Client: The target is ribonuclease P protein component 2, part of a tRNA-processing enzyme. What is its binding site like?

Target sequence: MKRKIRRERQRYILFKIIRDTSSSFSKNEFLNILWKTIWTYYGMKTANKIGLWLIDFNLEKNYGIIRCTHQTKEVMISALSLIRSIDKRRIIFSPIKTSGTIKKLKELIFKNKIKE

Starting minibinder: SERERREREEEKVLESMLDNVEFQLKFVEKMRRVAQKSSGKEKREIMKMIVEMLERIISHFKEALEEIRDLL

Backbone model:
């Protein structure tokens, strides 16, 4: 009954955070709006399957890395793209790259001179 | 030193794991409240989803612990 977790392929999504410097928010606010968006547009069953896991969240450098299952990769990309604000703070999450490994995404971050 | 950087990375993995588990448990509680207001087939389906999410949390927890243990 537990084989599903070991056999699920994971995908990592690097996204940029586009916001005014005065528009700060927490990991919890981000996770709440993201889950709510997935739940609202795709339903509770899809939200449960997504395997959402926040790997990195960096407001100083305006990027994040989030994990989901391979099967729900497009759902996650769409959900990120659907968010336009958090509590009237205009914030956009722009998916940049998906990968099967975190290593490739971190290399891209370094190449684009995103400050560590 | 490289050891110090590895130790900081280990701490970040643990912190990230704890943050994610805390959030996932909050969401499980929200689903539990929905199930309490539901009955019959709908309630059973939500309970199945809760079990699935808990199983996923356990698996992620095991993965993170294995990573930390391998670095020790």
């Amino acid at each position: 009954m537990k084989r599903k977790i070991r056999r699920e392929r994971q995908r990592y999504i690097l996204f940029k955070i586009i916001r005014d410097t005065s528009s700060s928010f927490s990991k919890n606010e981000f996770l709440n709006i993201l889950w709510k968006t997935i739940w609202t547009y795709y339903g509770m069953k899809t939200a449960n399957k997504i395997g959402l896991w926040l790997i990195d969240f960096n407001l100083e450098k305006n990027y994040g890395i989030i994990r989901c299952t391979h099967q729900t990769k497009e759902v996650m990309i769409s959900a990120l793209s659907l968010i336009r604000s958090i509590d009237k703070r205009r914030i956009i999450f722009s998916p940049i790259k998906t990968s099967g490994t975190i290593k490739k995404l971190k290399e891209l971050i370094f190449k684009n001179k995103i400050k560590e | 030193s490289e050891r110090e950087r590895r130790e900081r990375e280990e701490e970040k993995v643990l912190e990230s794991m704890l943050d994610n588990v805390e959030f996932q448990l909050k969401f499980v509680e929200k689903m539990r409240r929905v199930a309490q207001k539901s009955s019959g087939k709908e309630k059973r389906e939500i309970m199945k989803m809760i079990v699935e999410m808990l199983e996923r949390i356990i698996s992620h927890f095991k993965e993170a612990l294995e990573e930390i243990r391998d670095l020790l």

Consultant: Two binder helices cover the target's W35, W39, M44 and W53, along with accessible backbone at L52 and L54. Charged target residues E8, K27 and R67 lie nearby. All structures and binding effects here are computed, not measured, and may be mistaken.

Client: What does a round with D19→A + H60→Q do?

Consultant: It is predicted to boost binding greatly and becomes the current lead. Binder position 19 gives up its salt bridge to target K27. Position 60 still rests on target W53 but loses its hydrogen bond to R67. Binder M17 and Q24 gain packing on target W53 and W35, respectively, which may outweigh those losses. Neither substitution can be credited alone.

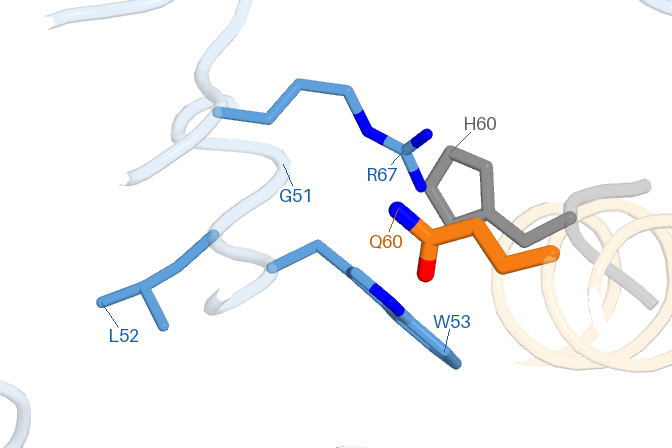
H60→Q, with the old side chain gray, the new one orange, and target G51, L52, W53 and R67 blue. Here and below, any dashes link polar atoms that lie close in one sampled model; the discussion ignores those that don't recur across predictions.

Client: Building on that, what about Q24→L?

Consultant: The calculation strongly disfavors it. Leucine still meets target W53, but loses glutamine's packing on W35 and cannot hydrogen-bond to the L52 backbone. Both losses plausibly matter, and Q24 stays.

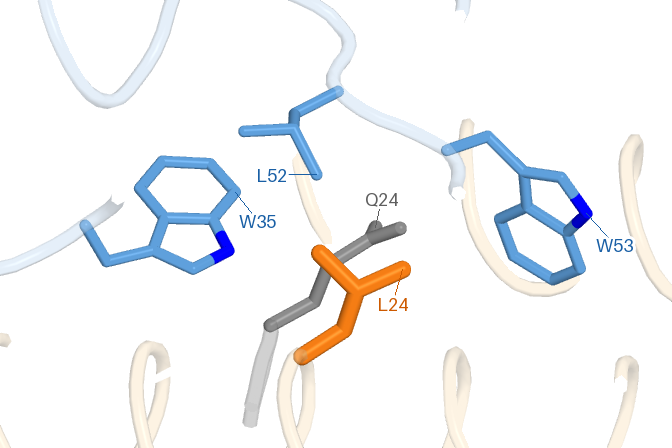
Q24→L beside target W35, L52 and W53.

Client: And S16→A?

Consultant: It is predicted to diminish binding and is dropped. Serine only grazes target K27 and L54, and alanine only K27. The hydroxyl may contribute, but such faint contacts explain little.

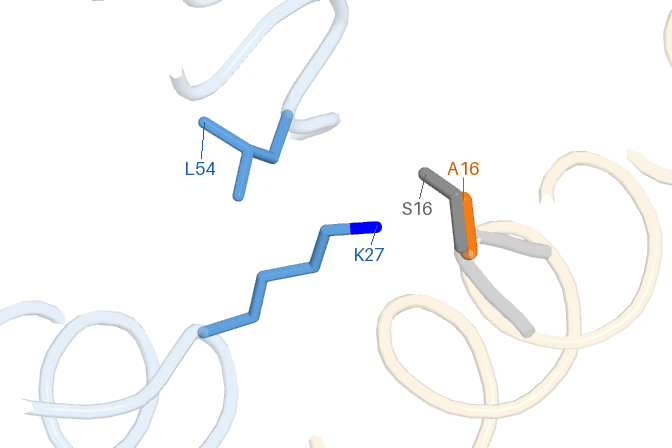
S16→A near target K27 and L54.

Client: How does E63→K fare?

Consultant: It is computed to be unfavorable, so E63 remains. A salt bridge with target R67 gives way to neighboring positive charges, which probably repel.

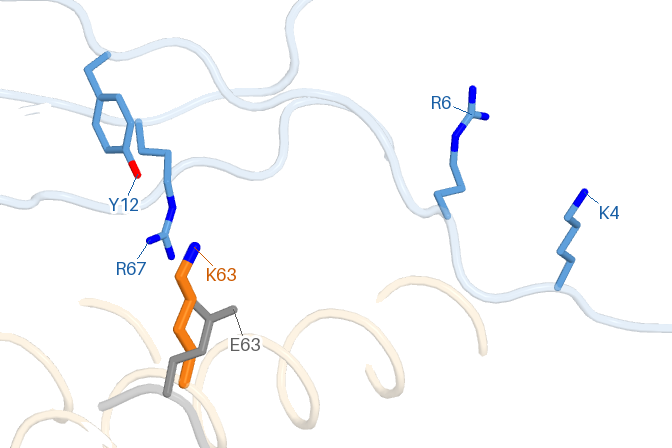
E63→K with target K4, R6, Y12 and R67.

Client: What about I46→M?

Consultant: This is predicted to impair binding severely and is discarded. Both side chains lie against target M44, but binder Q24 loses its packing on target W35, and binder V34 on target M44. Branched isoleucine may seat the helices better.

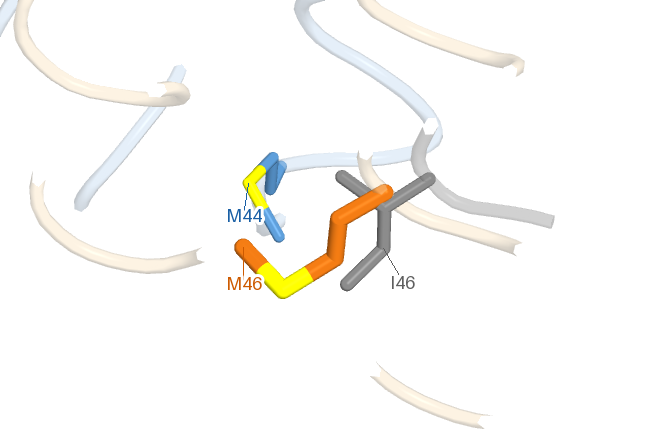
I46→M beside target M44.

Client: What happens with N20→L + E63→P?

Consultant: The pair is strongly disfavored, and the current lead stands. Binder N20 had packed against target W53 and L54 and hydrogen-bonded to the L54 backbone, while binder E63 paired with target R67. The variant cannot be placed reliably, so its contacts are unknown. Leucine's lack of a polar group or proline's tendency to break helices could be responsible.

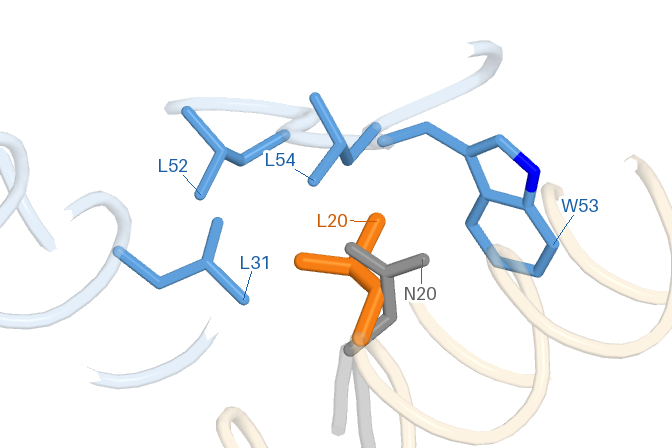
N20→L among target L31, L52, W53 and L54.

Client: And S16→N?

Consultant: It is predicted to improve binding, giving a new current lead. Where serine hardly reached the target, asparagine hydrogen-bonds to K27 and the L54 backbone. Its longer polar side chain seems to span the gap.

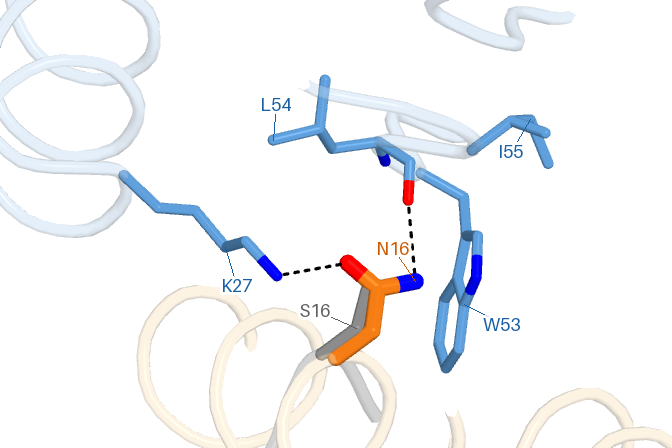
S16→N with target K27, W53, L54 and I55.

Client: What does N20→Y + M53→Y do?

Consultant: It is computed to be highly unfavorable and is set aside. No dependable bound arrangement emerges. Bulky rings might disrupt binder N20's bond to target L54 or binder M53's fit against target W35, but that is conjecture.

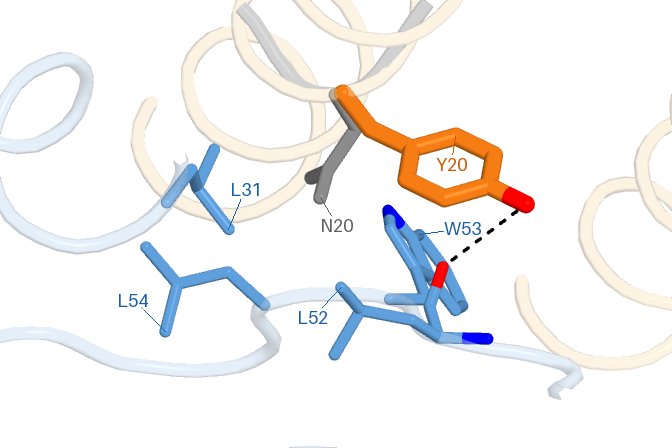
N20→Y among target L31, L52, W53 and L54.

Client: How about M31→Y + Q60→K?

Consultant: This round is predicted to diminish binding sharply, so neither is kept. Tyrosine retains methionine's packing on target W39 and M44 and adds backbone hydrogen bonds at M44 and N48. Lysine stays on target W53 but brings positive charge near R67, and binder N16's backbone bond shifts from target L54 to I55. Repulsion or altered seating could explain it.

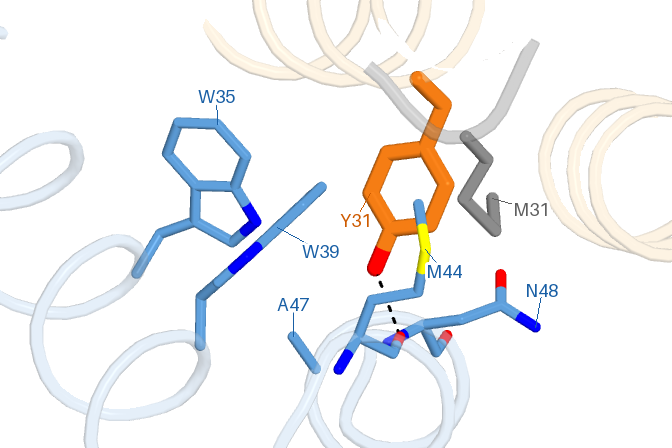
M31→Y near target W39, M44 and N48.

Client: And F23→V + R56→K?

Consultant: Predicted binding is about level, so the current lead holds. Valine keeps phenylalanine's contacts with target L31, N32 and W35, losing N28. Lysine keeps the bond to target N48's backbone, losing the E8 salt bridge and G51 packing. Gains elsewhere, including a salt bridge from binder K12 to target D56, may compensate.

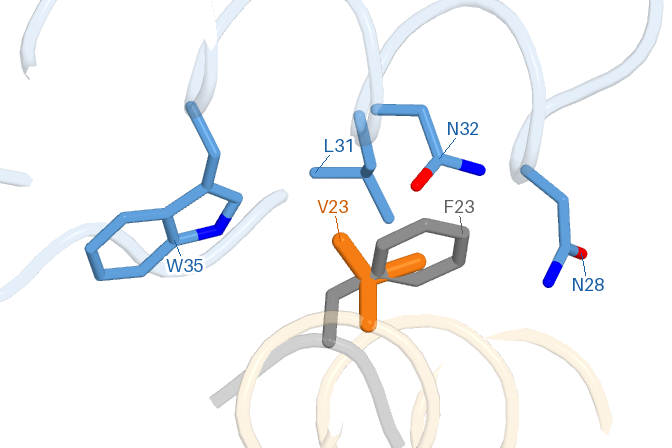
F23→V beside target N28, L31, N32 and W35.

Client: What comes of F27→H?

Consultant: The calculation disfavors it, and it is dropped. Histidine stays against target W35 and W39, even hydrogen-bonding to W35, but loses A47 and N48. This tryptophan-lined patch probably prefers a nonpolar partner.

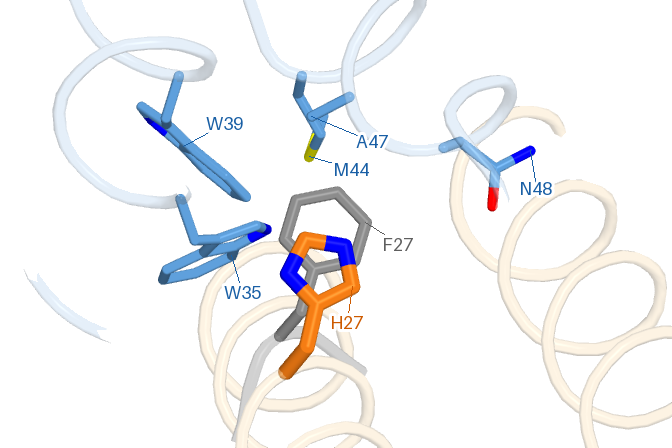
F27→H with target W35, W39, A47 and N48.

Client: And F23→N?

Consultant: Computed binding is essentially unchanged, and F23 stays. Asparagine keeps target L31 and hydrogen-bonds to N28, perhaps offsetting the packing lost at N32 and W35.

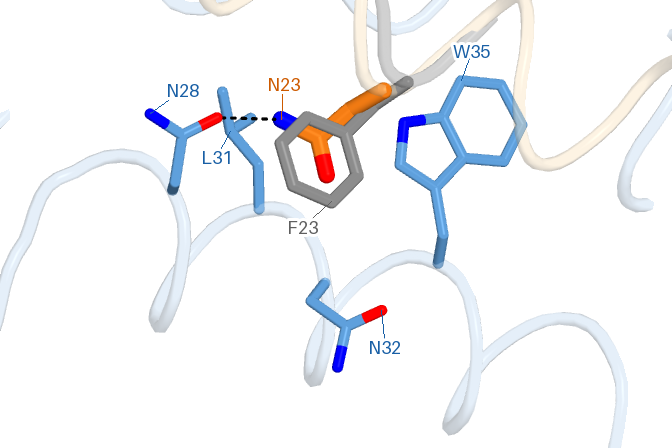
F23→N beside target N28, L31, N32 and W35.

Client: What about E15→D?

Consultant: The prediction is neutral, so it is not adopted. The shorter acid preserves the salt bridge with target K27.

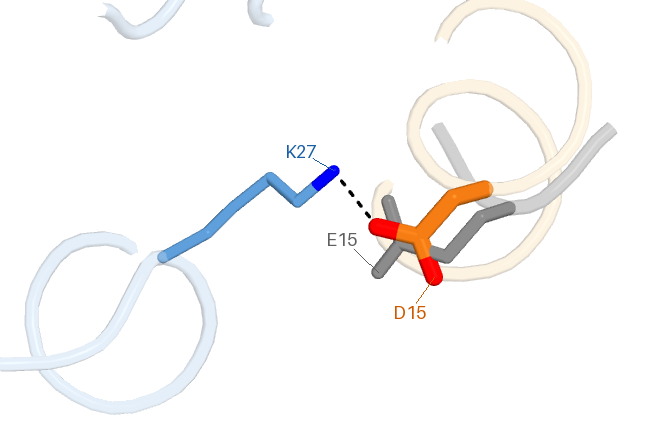
E15→D near target K27.

Client: How does Q24→H fare?

Consultant: It is predicted to impair binding greatly, leaving Q24 in place. Histidine keeps the bond to target L52's backbone but leans on W53 instead of W35, and neighboring contacts shift. Leucine also lost W35, suggesting that glutamine's shape matters beyond its hydrogen bond.

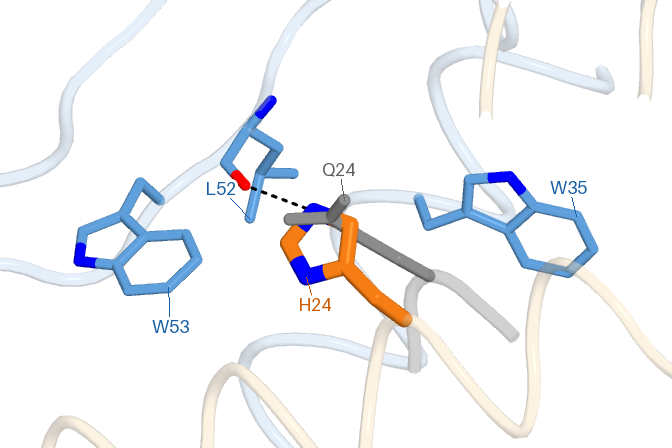
Q24→H beside target W35, L52 and W53.

Client: And F27→V + M49→F?

Consultant: Together they are computed to be very unfavorable and are discarded. On the target, position 27 retains W35 but loses W39, A47 and N48, while position 49 retains K45 but loses M44 and N48. Thinner packing is a likely cause, though neither substitution is isolated.

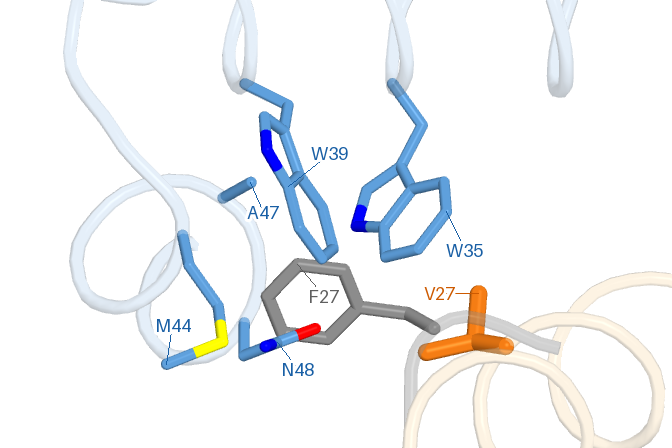
F27→V with target W35, W39, A47 and N48.

Client: What does E15→D + E52→N do?

Consultant: The calculation shows little difference, so neither carries forward. Aspartate again pairs with target K27. Binder position 52 goes from hydrogen-bonding with target N48 to merely brushing it, so that bond appears dispensable.

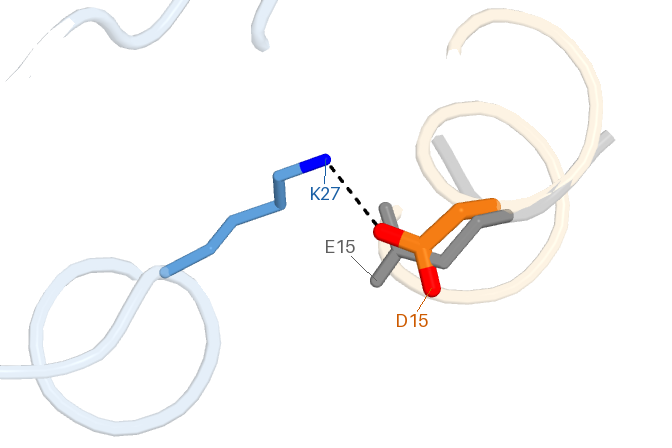
E15→D beside target K27.

Client: How about F27→M?

Consultant: It is favored by the calculation and joins the current lead. Methionine keeps target W35 and W39 but loses A47 and N48, and binder V34 leaves target W39. These contacts do not explain the gain; a flexible nonpolar chain may simply fit the tryptophans better.

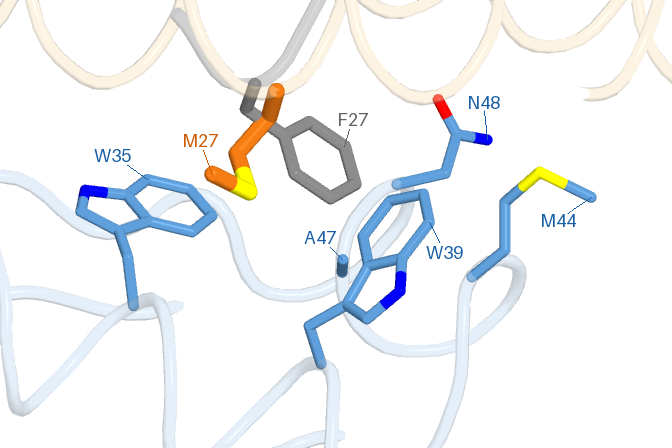
F27→M with target W35, W39, A47 and N48.

Client: And E15→S + F23→N?

Consultant: Predicted binding hardly moves, and the current lead stays. Serine replaces the salt bridge to target K27 with a hydrogen bond, while asparagine again trades packing for a bond to target N28. Both binder positions seem tolerant.

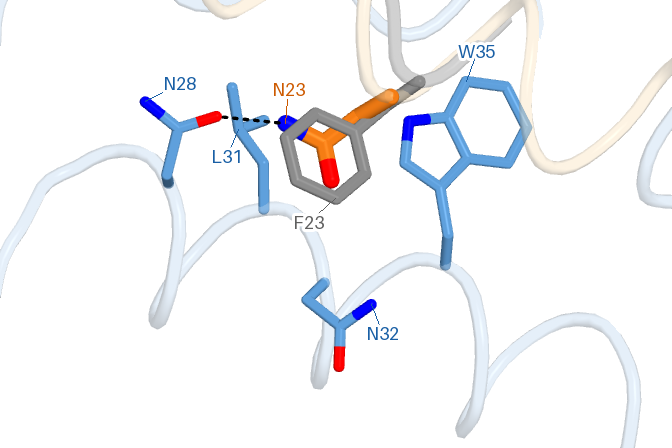
F23→N near target N28, L31, N32 and W35.

Client: Which design comes out best overall?

Consultant: The one carrying S16→N + D19→A + F27→M + H60→Q, a combination predicted to improve binding greatly over the start.

Its sequence: SERERREREEEKVLENMLANVEFQLKMVEKMRRVAQKSSGKEKREIMKMIVEMLERIISQFKEALEEIRDLL

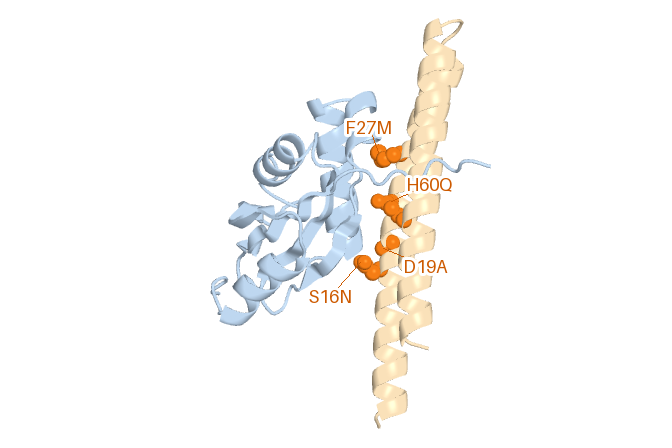
The final complex, with the target pale blue, the binder pale orange and side chains differing from the start as orange spheres.

Client: So what does this target want from a binder?

Consultant: The predictions favor amides at binder positions 16, 20 and 24, reaching the target backbone at L54 and L52, although N20 is only ever changed in pairs. They also favor well-fitted nonpolar side chains over target W35, W39 and M44: methionine at binder 27 and isoleucine at 46, alongside the retained M31 and M53. Near target R67 they prefer glutamate at binder 63, while binder A19 and Q60 are favored as a pair, with Q60 on target W53. Binder positions 15, 23, 52 and 56 appear more forgiving.

The calculations argue against lysine near target R67, histidine at binder 27, leucine or histidine at 24, and methionine at 46. Helical proline and added tyrosines are suspect, on paired evidence only. An extra hydrogen bond does not guarantee better predicted binding, as the side chain apparently must also fit its surroundings.